Q: What surface does this nanobody cover on the core-binding domain of Methylobacterium nodulans tyrosine recombinase XerC?

Target: PDLREAAAAWLAVLKTERRFSENTVEAYGRDLRQFLAHLARSGAAPDIPALVALKPRDLRAFMAARRAEGVSGRSLMRALAALRSFARHLD

Starting binder: QLQLVESGGGLVQAGGSLRLSCTASGSARFMGWFRQGPGKEREFVAVIDVRRPSTYYVDSVKGRFTISRDNAKNTLYLQMNSLKSEDTAVYYCAAIRLRSIPEYYWGKGTRVTVSS

Modelled complex:
Amino acid sequence: PDLREAAAAWLAVLKTERRFSENTVEAYGRDLRQFLAHLARSGAAPDIPALVALKPRDLRAFMAARRAEGVSGRSLMRALAALRSFARHLD
Amino acid sequence: QLQLVESGGGLVQAGGSLRLSCTASGSARFMGWFRQGPGKEREFVAVIDVRRPSTYYVDSVKGRFTISRDNAKNTLYLQMNSLKSEDTAVYYCAAIRLRSIPEYYWGKGTRVTVSS
């Protein structure tokens, strides 16, 4: 299954089983979409190979790009939490 | 700590085949192969999702390389067919755990040289 199906399943788990607020689920969904779009900019398909080949510098580049777009530190920390949550779901 | 030992590398003519093996003392959900060519960074080659048996490959090796696993022997394989000079590299077996960034457990590598 592609990452879109995995992301949908993850968000459903957060909402129904983890009982996260709708605002948090929506924010996490946006955070993941932003990250996957970042990976696609370098020509990489947003798929399992992209995740298993991810390096610390890729995450730092994502964070730097988001800060350059004016995203707050609080929003960046939430994005990291979302990525950790999603990665744990896949693991 | 998880131990990984690769074997099966060597010198082969372009168009030829090699089969790499990796024996592991444990496992992870994702197990795979990476390679590092001369003067290049280590790059993804193939991965198998052990729990949901699916295989994934970098585009340059699709149709030529096949990753597989023998669960009883806890051994990961990479069958490499139709080898090209650009496949020359040290090949590394990896066990991969997803966190926010992947955590890798690497073997020492096995060298593959493809001559024309």

A: A mostly helical patch, where the target's hydrophobic Ile48, Pro49, Val52 and Leu90 are accompanied by charged Arg57 and Asp91. All structures and outcomes here are computed, not measured. Numbering is sequential along each chain, not an antibody scheme.

Q: Each design mutates the best binder so far, the template. Would you expect Pro102→Leu + Tyr104→Met to destabilise the complex?

A: Yes, it is likely greatly destabilised. Pro102 rests against target Val52 and Leu54, and Tyr104 hydrogen-bonds to Val52's backbone. The mutant cannot be placed reliably, and either change could be responsible.

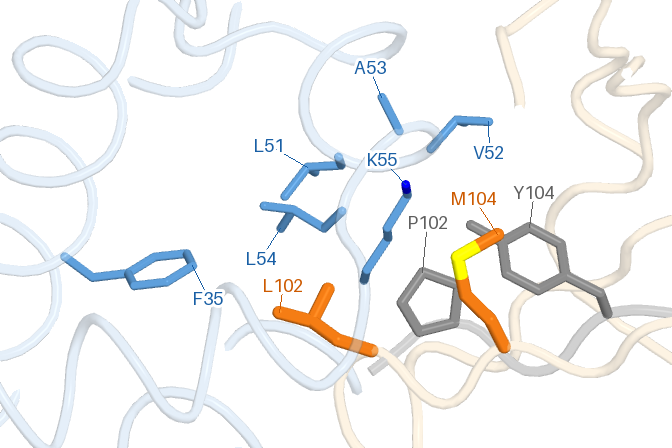
Pro102→Leu + Tyr104→Met near target Val52 and Leu54, with old side chains gray, new ones orange and target residues blue. Here and below, any dashes link polar atoms that lie close in one sampled model; a bond that most other predictions lack is treated as absent in the text.

Q: Arg52→Gly + Tyr56→Thr + Ile101→Lys: keep or toss, binding-wise?

A: Toss; predicted binding worsens sharply, with no dependable pose. Binder Arg52 has no steady partner, but Tyr56 covers target Ile48 and Pro49, and Ile101 meets target Pro56 and Leu59, nonpolar surfaces that may suit threonine and lysine poorly.

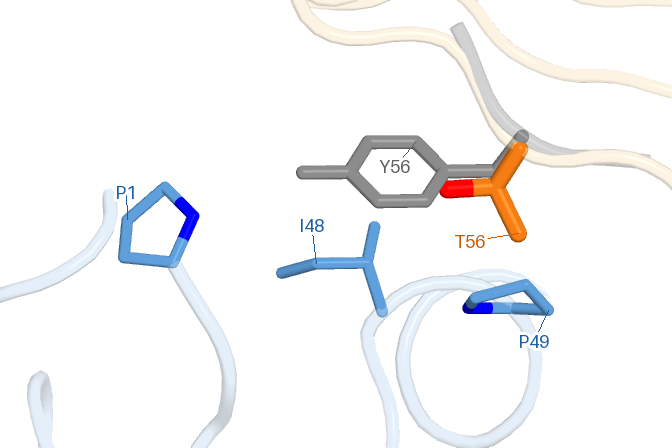
Tyr56→Thr overlaid on the template's pose, beside target Ile48 and Pro49.

Q: How would you characterise the impact of Tyr56→Thr alone on the bound state?

A: The modelled bound state is strongly destabilised, and its geometry becomes uncertain. Short, branched threonine apparently cannot replace the ring against target Ile48 and Pro49.

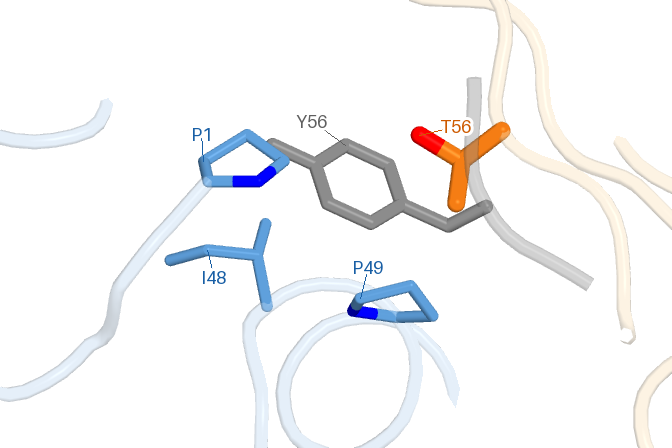
Tyr56→Thr beside target Ile48 and Pro49.

Q: Would you expect Arg52→Phe to destabilise the complex?

A: Yes, it is likely destabilised. The binder's arginine makes no lasting target contact and the mutant's placement is unclear, so contacts don't explain this.

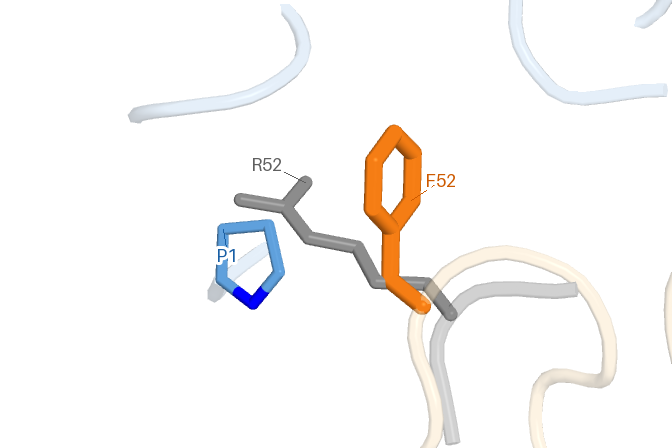
Arg52→Phe near target Pro1.

Q: Leu98→Trp + Ser100→Gly + Tyr104→Phe: keep or toss?

A: Toss; predicted binding is far worse, and the pose unresolved. Tryptophan may crowd Leu98's site against target Val52, Leu90 and Asp91. Glycine removes a side chain that grazes the target, and phenylalanine lacks the hydroxyl that presumably bonds Tyr104 to Val52's backbone.

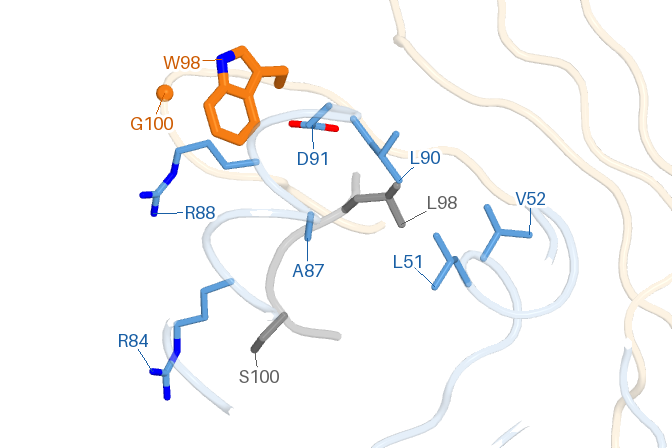
Leu98→Trp + Ser100→Gly overlaid on the template's pose, near target Val52, Arg84 and Leu90.

Q: What does Arg52→Asp + Arg97→Ser do to the bound state?

A: It is predicted to be heavily destabilised, without a trustworthy pose. Of these binder arginines, only Arg97 brushes the target, at Asp91. Losing positive charge near that carboxylate might contribute.

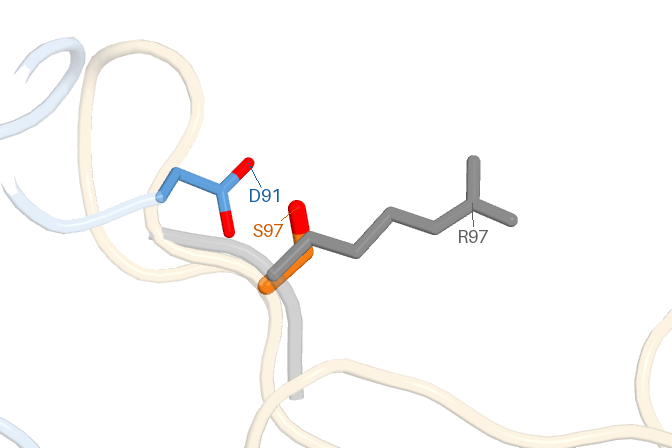
Arg97→Ser near target Asp91.

Q: Would you expect Arg51→Asn + Tyr56→Gly to destabilise the complex?

A: No, it is likely greatly stabilised, and this becomes the template. Asn51 gives up arginine's hydrogen bond to target Asp91's backbone. Gly56 only skims target Pro49, which binder Val47 now contacts. The binder may settle differently, but these contacts hardly explain so large a gain, and neither mutation can take sole credit.

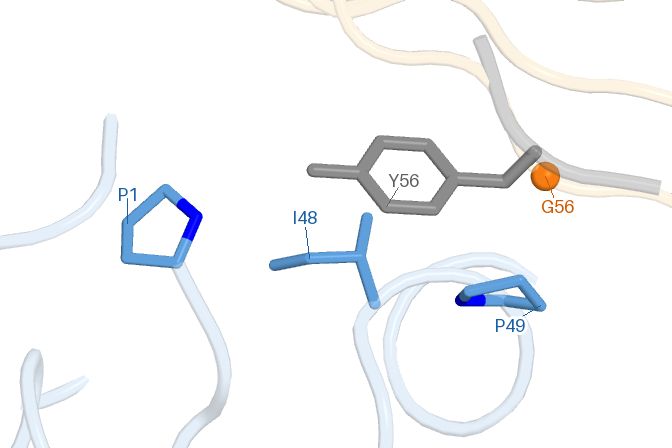
Tyr56→Gly beside target Ile48 and Pro49.

Q: Gly56→Pro + Arg97→Ile: keep or toss?

A: Toss; expected binding drops steeply, and no clear pose emerges. In this template Arg97 forms a salt bridge with target Asp91, which isoleucine cannot make. Proline may also strain the binder's backbone near target Pro49.

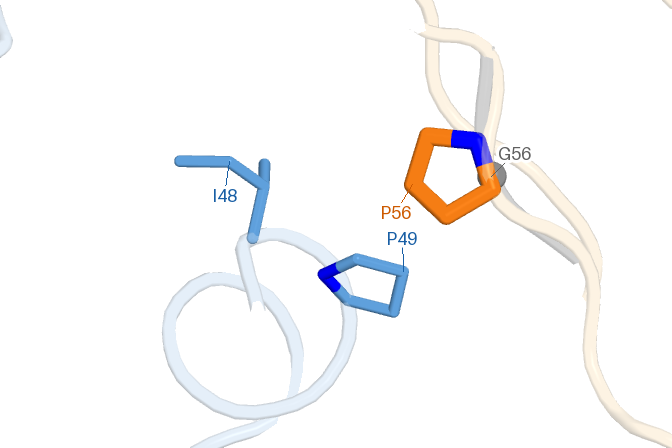
Gly56→Pro overlaid on the template's pose, beside target Ile48 and Pro49.

Q: How would you characterise the impact of Phe30→Trp?

A: The computed bound state is strongly destabilised. Tryptophan retains contact with target Ile48 and adds a hydrogen bond to target Leu90's backbone. However, binder Val47 loses target Pro49 and binder Leu98 loses target Leu51, suggesting that the larger ring disturbs this template's fit.

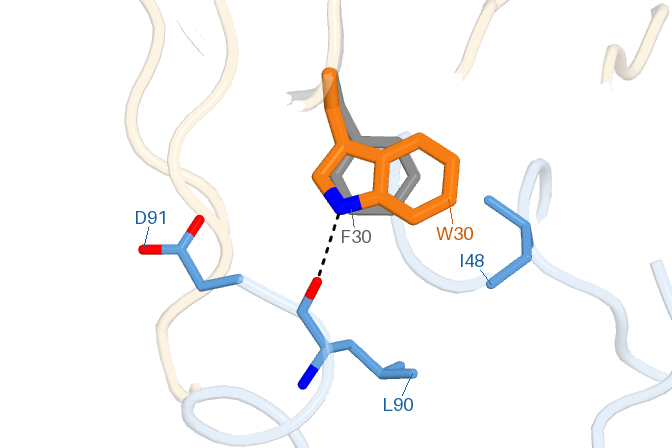
Phe30→Trp near target Ile48 and Leu90.

Q: Would Pro102→Leu destabilise the complex?

A: Yes, likely severely. Leucine keeps target Leu54 but trades Val52 for Leu51. Binder Leu98 also loses Val52, while Ile101 exchanges target Pro56 for Arg84. Tyr104 gains a hydrogen bond to Leu54's backbone, apparently too little compensation. Proline's rigidity may keep this loop aligned.

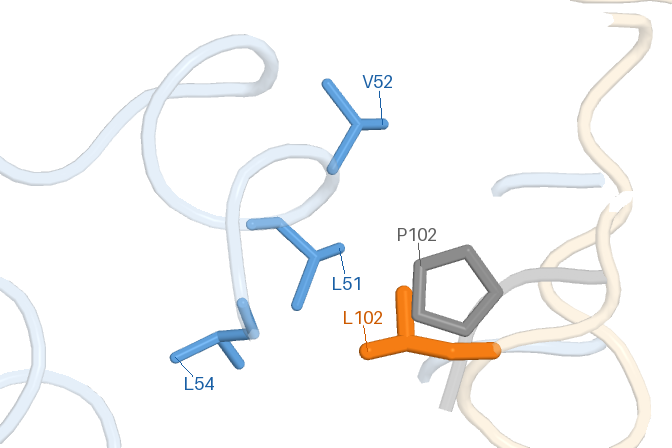
Pro102→Leu near target Leu51, Val52 and Leu54.

Q: Val47→Trp: keep or toss?

A: Toss; modelled binding is much weaker. Val47 fits against target Pro49 and Val52, where tryptophan probably lacks room, though its placement is uncertain.

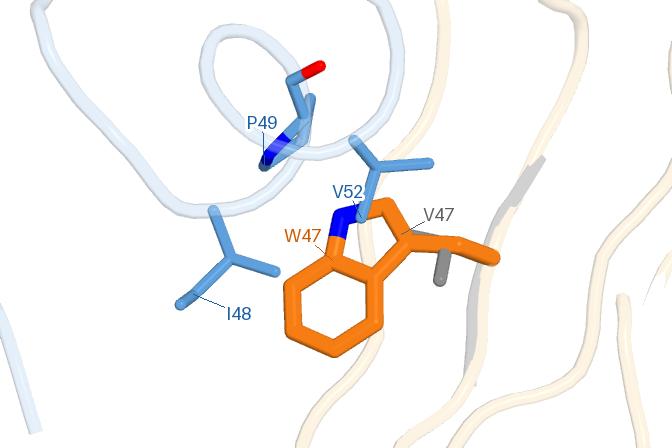
Val47→Trp overlaid on the template's pose, near target Pro49 and Val52.

Q: How does Phe30→Met affect the bound state?

A: It is predicted to be greatly destabilised, with no settled pose. Flexible methionine may be a poor substitute for a flat ring against target Ile48.

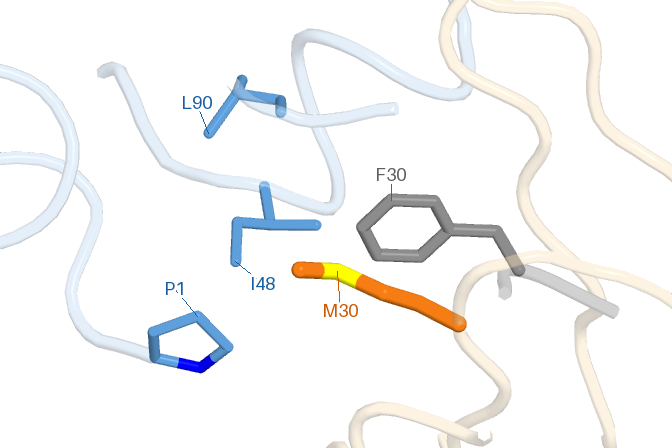
Phe30→Met near target Ile48 and Leu90.

Q: Would you expect Gly56→Ala + Arg97→Pro to destabilise the complex?

A: Yes, likely by a wide margin, leaving the pose undetermined. Alanine adds a methyl near target Pro49, while proline removes the salt bridge to target Asp91 and may distort the loop. Their effects cannot be separated.

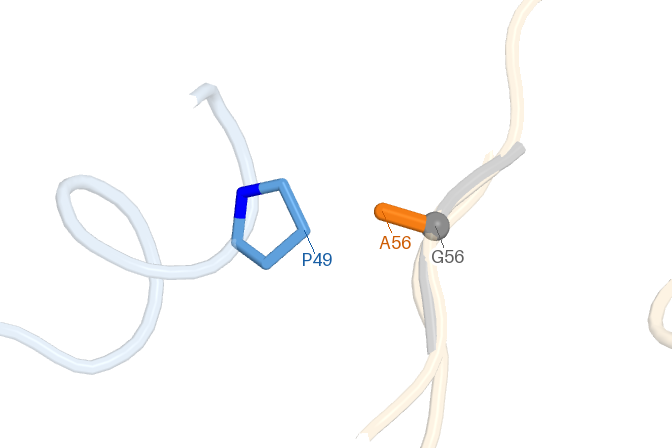
Gly56→Ala overlaid on the template's pose, beside target Pro49.

Q: Leu98→Phe: keep or toss?

A: Toss; predicted binding worsens greatly. Phenylalanine keeps target Leu51, Val52, Ala87 and Leu90, plus its backbone hydrogen bond to Asp91, but no longer nestles against Asp91. Binder Tyr104 gains a bond to target Leu54's backbone. Shape may matter, though these modest changes explain little.

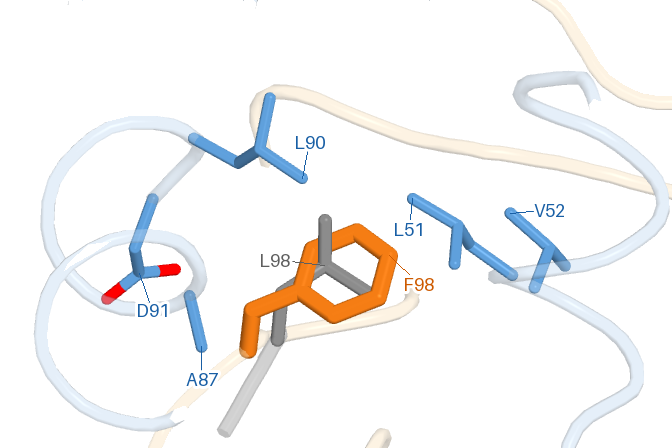
Leu98→Phe among target Val52, Leu90 and Asp91.

Q: How would you characterise the impact of Phe30→Trp + Ser54→Arg + Gly56→Tyr?

A: The modelled bound state is stabilised, making this the template. Unlike serine, Arg54 reaches the target, forming a salt bridge with Asp2. Tyr56 hydrogen-bonds to that same aspartate and covers target Ile48 and Pro49, while Trp30 keeps Ile48 and bonds to target Leu90's backbone. Binder Phe44, Val47 and Ile96 lose target Ala53, Pro49 and Val52 respectively. Since Trp30 alone fares badly, the gain probably depends on one or both companions.

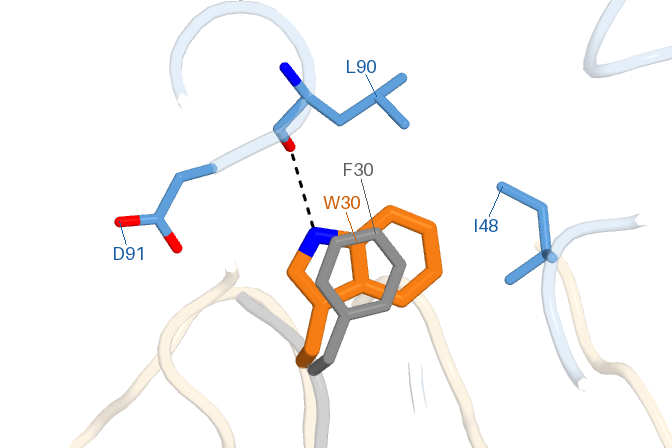
Phe30→Trp near target Ile48, Leu90 and Asp91.

Q: Would you expect Ser100→Val to destabilise the complex?

A: No, it is likely stabilised, and Val100 joins the template. Serine lies against target Arg84; valine also reaches target Leu59 and Leu83, plausibly burying hydrophobic surface that a small polar side chain leaves uncovered. Binder Phe34 also gains contact with target Val52.

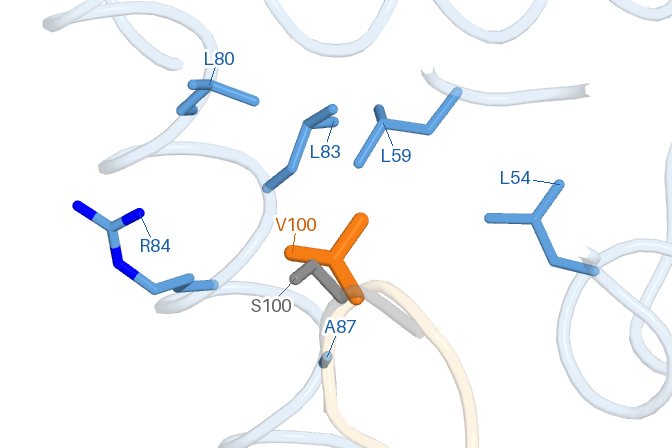
Ser100→Val among target Leu59, Leu83 and Arg84.

Q: Tyr56→His + Leu98→Ile: keep or toss?

A: Toss; computed binding worsens. Histidine preserves tyrosine's contacts. Isoleucine keeps the backbone hydrogen bond to target Asp91 but shifts its packing from there to Ala87. Binder Phe34 and Val47 both lose target Val52, a possible cause that neither mutation can be singled out for.

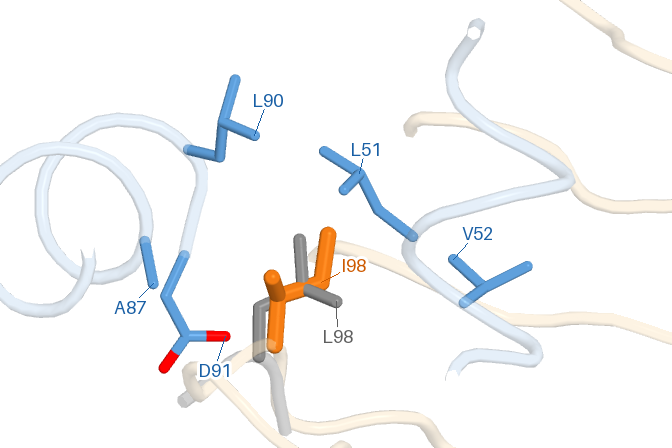
Leu98→Ile among target Val52, Ala87 and Asp91.

Q: Which design ranks highest overall?

A: The one carrying Phe30→Trp + Arg51→Asn + Ser54→Arg + Ser100→Val, with Tyr56 restored. Its interface is confidently modelled, and its predicted binding is far better than the start's.

Final binder: QLQLVESGGGLVQAGGSLRLSCTASGSARWMGWFRQGPGKEREFVAVIDVNRPRTYYVDSVKGRFTISRDNAKNTLYLQMNSLKSEDTAVYYCAAIRLRVIPEYYWGKGTRVTVSS

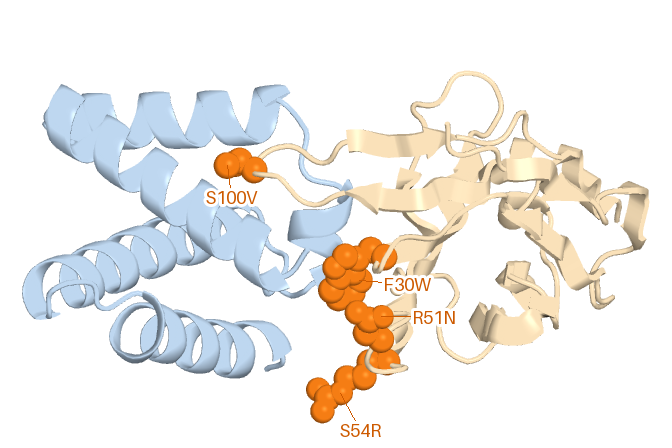
The final complex, with the target pale blue, the binder pale orange and side chains differing from the start as orange spheres.

Q: What does this target want from a binder?

A: The predictions favour close-fitting hydrophobic side chains around target Val52, notably binder Val47, Leu98 and rigid Pro102, with Tyr104 bonding to its backbone. Aliphatic Val100 and Ile101 extend that cover to target Leu59. Target Ile48 suits an aromatic at binder position 30, though tryptophan succeeds only alongside Arg54 and Tyr56. Complementary charges complete the interface: binder Arg54 with target Asp2 and Glu5, binder Arg97 and Arg99 with target Asp91, and binder Glu41 with target Arg57.

On the binder, the predictions disfavour aromatic bulk at 47 or 98, methionine at 30, threonine at 56 and leucine at 102. Every design replacing Arg52 or Arg97 also ranks lower, although Arg52 has no steady contact and Arg97 is never changed alone.